The surface covered by the nanobody in this design run lay on a helix-turn-helix transcriptional regulator from Actinomycetes. It stretched from a helix bearing a tryptophan and several arginines to a neighbouring strand and loop, which added a tyrosine and another arginine.

Target sequence: MADEEAPWTVVEVARRLGVTEATVRSYRWRGVLPPASYIGRTPVWDPSIIEEWIRSRPGRGAGGGPKRRG

Starting nanobody: EVQLQESGGGLVQAGGSLRLSCAASGRTSSISEMGWFRQAPGKEREFVAEIHISDGATYYADSVKGRFTISRDNAKNTVYLQMNSLKPEDTAVYYCAAMASGPSQTFYWGQGTQVTVSS

All structures and binding outcomes here came from a model's predictions, and none was measured experimentally. Residues are numbered sequentially along each chain, not by an antibody scheme. A script chose the mutations and applied them to the working design, the best one so far. At first that was the starting nanobody, which could not be placed reliably on the target.

## Mutant 1: E33K, G35T, Y59N

With E33K and G35T in CDR1, the first binding loop, and Y59N in CDR2, the nanobody was expected to be a weaker binder. Its placement remained uncertain, so no contacts could explain why, and the mutations were dropped.

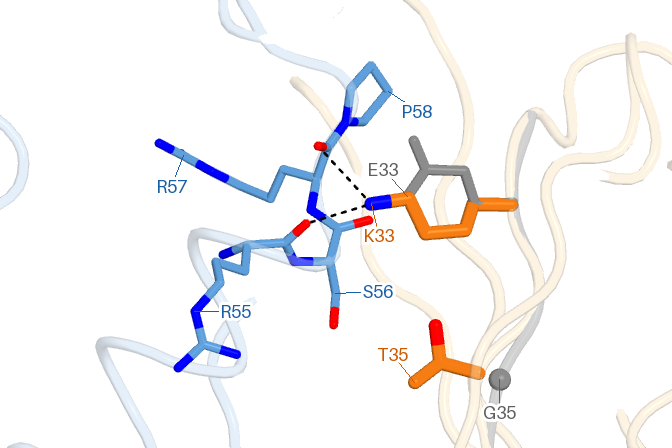
E33K and G35T near target R55, S56, R57 and P58, with the old binder overlaid on the new pose, old side chains gray, new ones orange and target residues blue. These views use one predicted model apiece and draw its polar contacts as dashes; the text goes by what most predictions agree on, which may be fewer bonds.

## Mutant 2: G35Y, S54K, F107V

Combining G35Y in CDR1, S54K in CDR2 and F107V in CDR3 also weakened predicted binding. Again there was no trustworthy pose to interpret, and the starting sequence stayed.

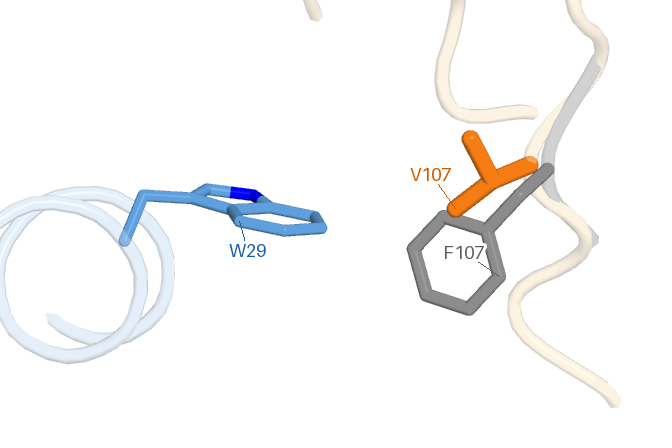
F107V near target W29, with the old binder overlaid on the new pose.

## Mutant 3: E33Y, E50R

E33Y in CDR1 and E50R in CDR2 were expected to make a weaker binder and were discarded. The pose was still unresolved, though losing two acids and adding a positive charge plausibly suited an arginine-rich target poorly.

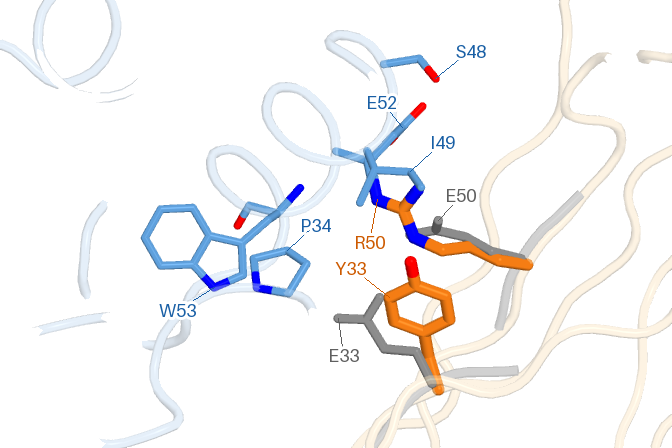
E50R and E33Y near target P34, S48, I49, E52 and W53, with the old binder overlaid on the new pose.

## Mutant 4: S32E, F107V

The mutant pairing S32E in CDR1 with F107V in CDR3 was expected to be a stronger binder. A credible pose emerged, with binder V107 resting against target W29 and binder E32 grazing target R41.

Valine offers a compact, nonpolar surface to a tryptophan ring, and glutamate complements arginine's charge. Neither mutation was tested alone, so the credit could not be divided. Both entered the working design.

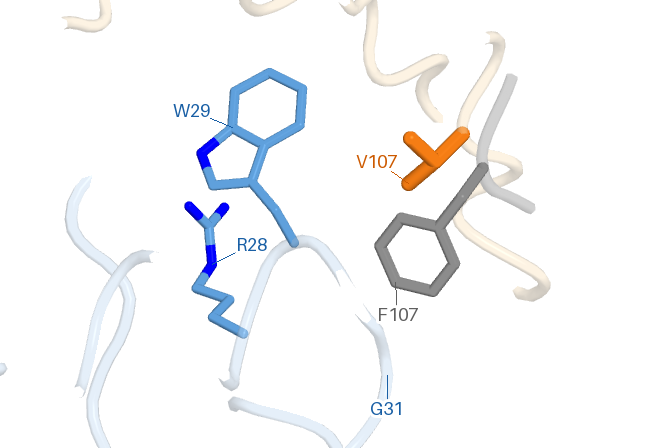
F107V beside target R28, W29 and G31.

## Mutant 5: E50M, Q105M

Predicted binding weakened with E50M in CDR2 and Q105M in CDR3, and neither was kept. Binder E50 had formed a salt bridge with target R25 and a hydrogen bond to target W29, whereas binder Q105 had only brushed target A36 and Y38.

The mutant had no dependable pose. Methionine cannot reproduce glutamate's polar bonds, which made E50M the likelier cause.

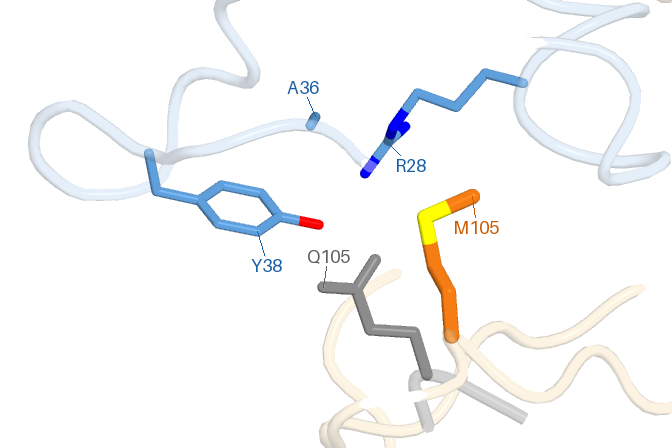
Q105M overlaid on the earlier design's pose, near target R28, A36 and Y38.

## Mutant 6: S101R

S101R, in CDR3, was expected to give a stronger binder and was carried forward. Neither the serine nor the arginine held a consistent contact with the target, so the contacts left this gain unexplained.

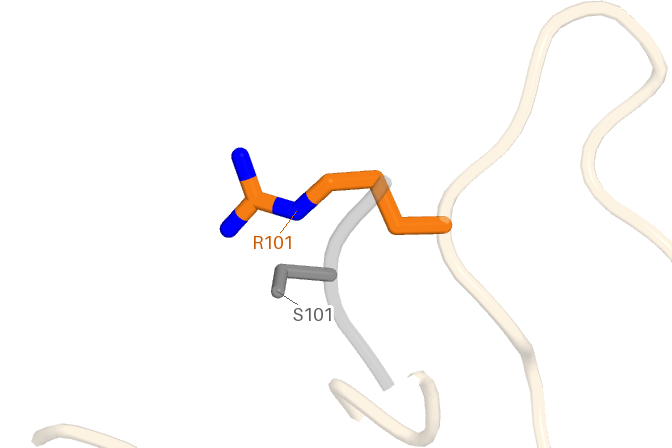
S101R, with no target residue near enough to draw.

## Mutant 7: H52D

A stronger binder was predicted from H52D in CDR2. The histidine had only skimmed target R41 and P43, while the aspartate lay against R41 and formed a salt bridge with it. Placing an acid beside that arginine probably drove the gain.

Meanwhile, binder S54 lost its hydrogen bond to target R41, and binder R101 came close to the same arginine despite their matching charges. D52 joined the working design.

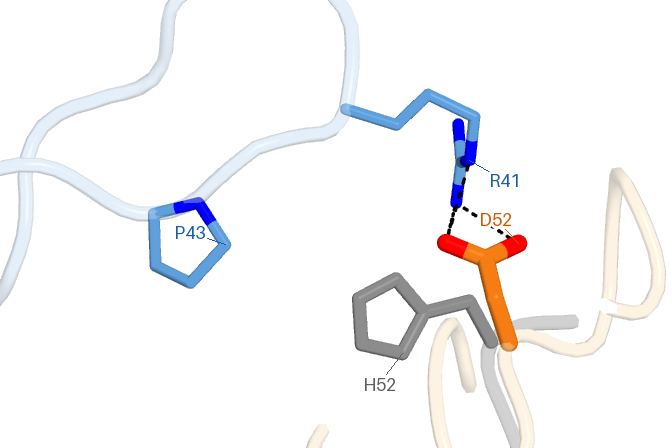
H52D beside target R41 and P43.

## Mutant 8: M34A

M34A, in CDR1, left expected binding about the same. Both side chains made only glancing contact with target W29, suggesting that methionine's bulk added little there. Binder R101 no longer sat near target R41, with no evident benefit. The working design kept M34.

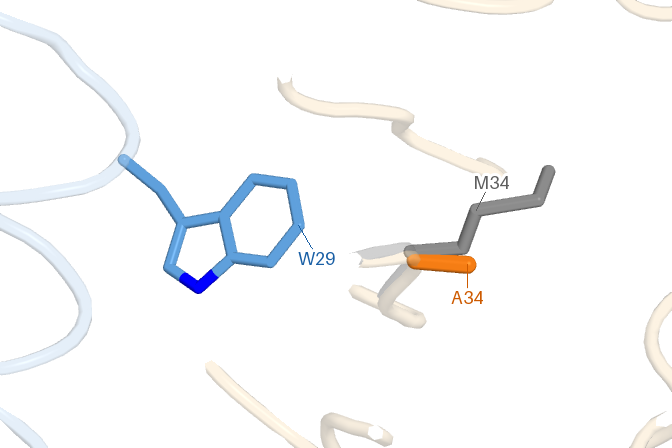
M34A near target W29.

## Mutant 9: M99I, Q105Y

Together, the CDR3 mutations M99I and Q105Y were expected to produce a far weaker binder. Binder M99 had pressed against target R28 and W29. Binder Q105 had by now settled against target P35 and hydrogen-bonded to the backbone of target A36.

The mutant could not be placed with confidence and was set aside. Branched isoleucine may have fitted poorly where flexible methionine lay, or tyrosine may have disrupted the backbone bond.

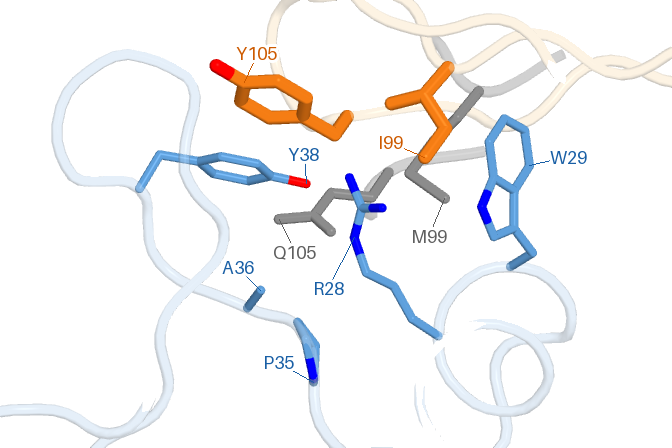
M99I and Q105Y with target R28, W29, P35, A36 and Y38.

## Mutant 10: S54G, Y59R

S54G and Y59R, both in CDR2, lowered predicted binding and were not retained. Binder S54 had packed against target R41, which glycine scarcely reached. Binder R59 still lay against target R25, as the tyrosine had, but now set two positive charges side by side. Lost packing, repulsion or both could have been responsible.

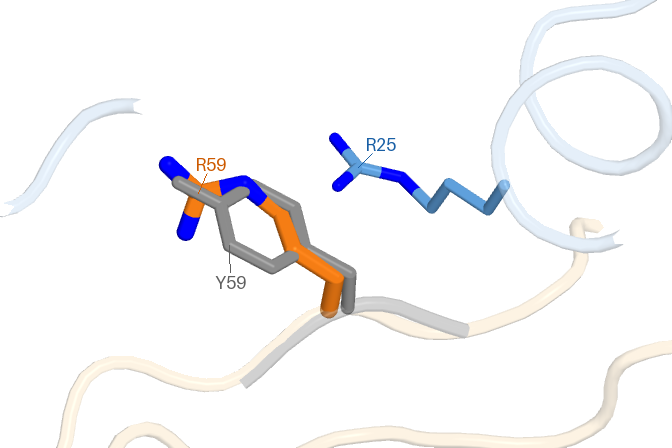
Y59R beside target R25.

## Mutant 11: R101D

Reversing a CDR3 charge with R101D was expected to yield a much weaker binder. The arginine had been close to target R41, and the aspartate found no lasting contact at all. Simple charge matching would have suggested a gain, and the contacts did not explain so large a loss. Binder R101 stayed.

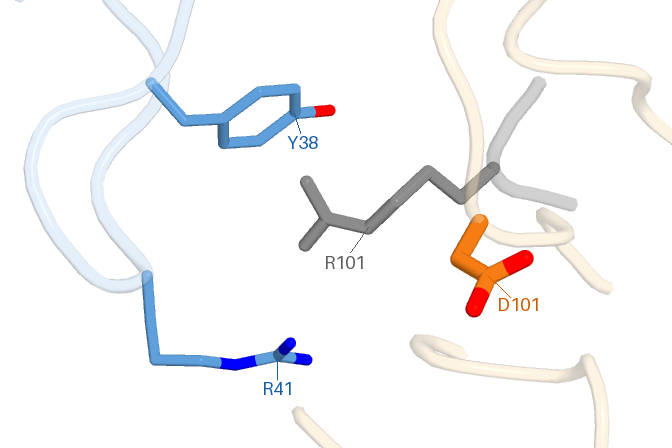
R101D with target Y38 and R41.

## Mutant 12: G35E

Predicted binding fell sharply with G35E in CDR1. The glycine had sat just within reach of target W29, and with glutamate the pose became uncertain. A larger, charged side chain probably intruded on the space the tryptophan needed. The working design retained glycine.

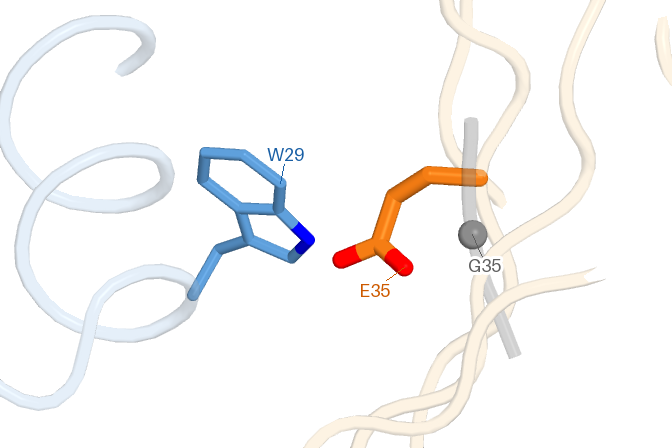
G35E near target W29.

## Mutant 13: D52E

The CDR2 mutant D52E was expected to bind about as well as the working design, which kept D52. Glutamate still packed against target R41 but lost the salt bridge.

Elsewhere, binder S54 regained its hydrogen bond to target R41, binder Q105 met target Y38, and binder R101 traded proximity to target R41 for R28. These adjustments may have compensated, or a nearby negative charge may have been enough.

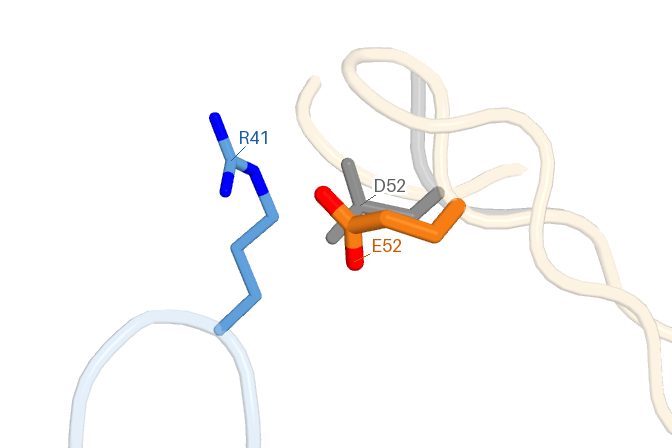
D52E beside target R41.

## Mutant 14: R101Y

R101Y, in CDR3, made little difference to expected binding and was not adopted. The like-charge pairing with target R41 disappeared, and the tyrosine both packed against and hydrogen-bonded to target Y38. More attractive contacts thus did not guarantee a better prediction. Taken with the serine and aspartate results, this hinted that the position preferred a large side chain, which need not be positive.

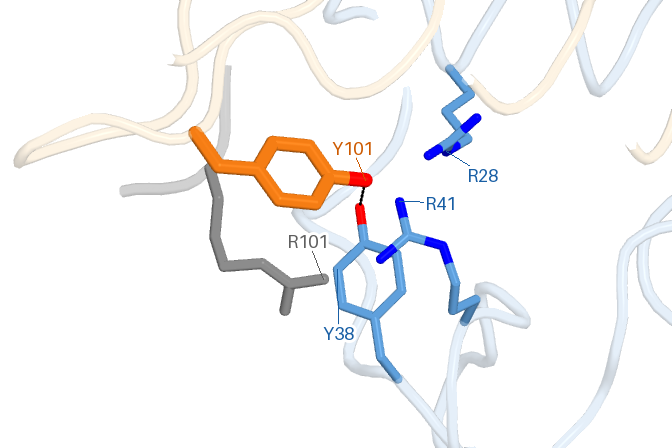
R101Y with target R28, Y38 and R41.

## Mutant 15: G35Q, Y59W

G35Q in CDR1 plus Y59W in CDR2 gave what was expected to be a far weaker binder, and both were dropped. Binder G35 had bordered target W29 and binder Y59 had leaned on target R25, but the mutant lacked a reliable pose. Crowding at position 35 would fit the G35E result, although the bulkier ring at 59 may have contributed.

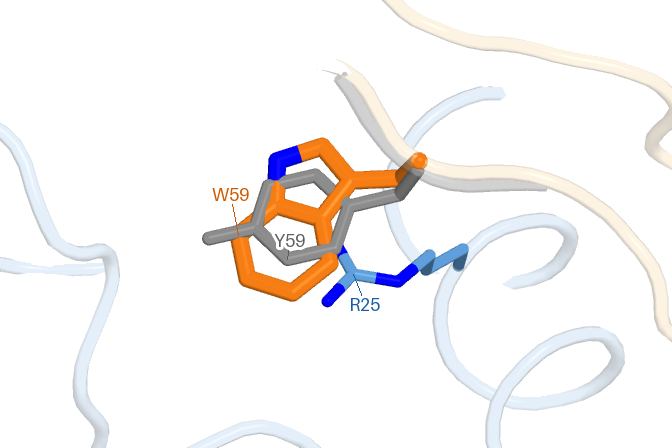
Y59W overlaid on the earlier design's pose, beside target R25.

## Mutant 16: S30G, S54A, G102S

With S30G in CDR1, S54A in CDR2 and G102S in CDR3, the nanobody was expected to be a stronger binder, and all three were kept. Binder positions 30 and 102 had no persistent target contact before or after, and alanine packed against target R41 as serine had. Binder R101 additionally drew near target R28.

These contacts did not account for the gain. A subtle change in loop shape or flexibility was one possibility.

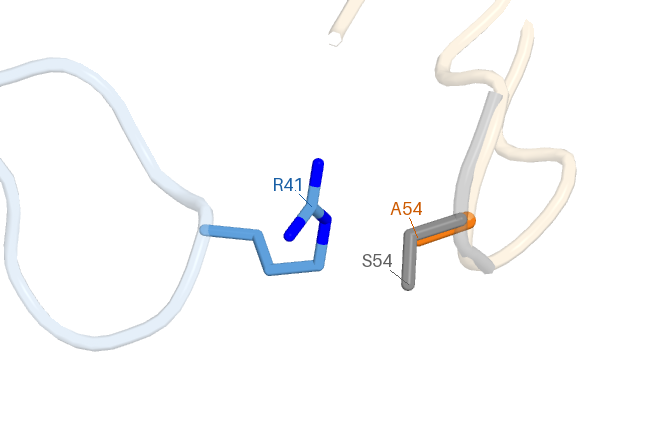
S54A beside target R41.

## The final design

The best design overall carried S30G, S32E, H52D, S54A, S101R, G102S and F107V. It had a confidently modelled interface and was expected to be a far stronger binder than the starting nanobody.

Final sequence: EVQLQESGGGLVQAGGSLRLSCAASGRTSGIEEMGWFRQAPGKEREFVAEIDIADGATYYADSVKGRFTISRDNAKNTVYLQMNSLKPEDTAVYYCAAMARSPSQTVYWGQGTQVTVSS

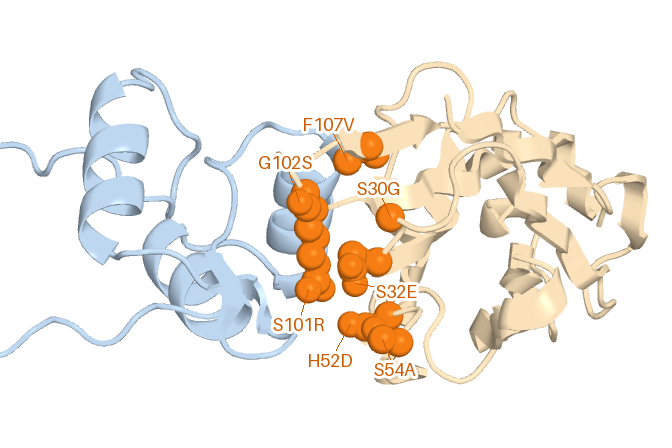
The final complex, with the target pale blue, the binder pale orange and side chains that differ from the start as orange spheres.

## What this target wants

The predictions favored a largely nonpolar cradle for target W29, supplied by binder F37, A97, M99 and V107 and edged by E33 and E50. The framework took part too, with binder F37 also meeting target S26 and binder F47 covering target A22, R25 and S26.

Around that cradle, they favored acids facing the target's arginines. Binder E32 and D52 paired with target R41, binder E33 with target R28, binder E44 with target R30, and binder E50 with target R25. Either acid served at position 52. Further packing came from binder Y59 on target R25 and from binder A54 and D55 on target R41, while binder Q105 ended up hydrogen-bonded to the backbone of target R28.

Acids were not welcome everywhere. At binder position 101, the predictions favored tyrosine or arginine, the latter finally lying against target Y38 and bonding to the backbone of target R41. The clearest things to avoid were aspartate there and glutamate at position 35, where every mutant that replaced glycine fared worse. More tentatively, since these changes came only in combinations, the predictions also argued against replacing binder E33, E50, Y59, M99 or Q105.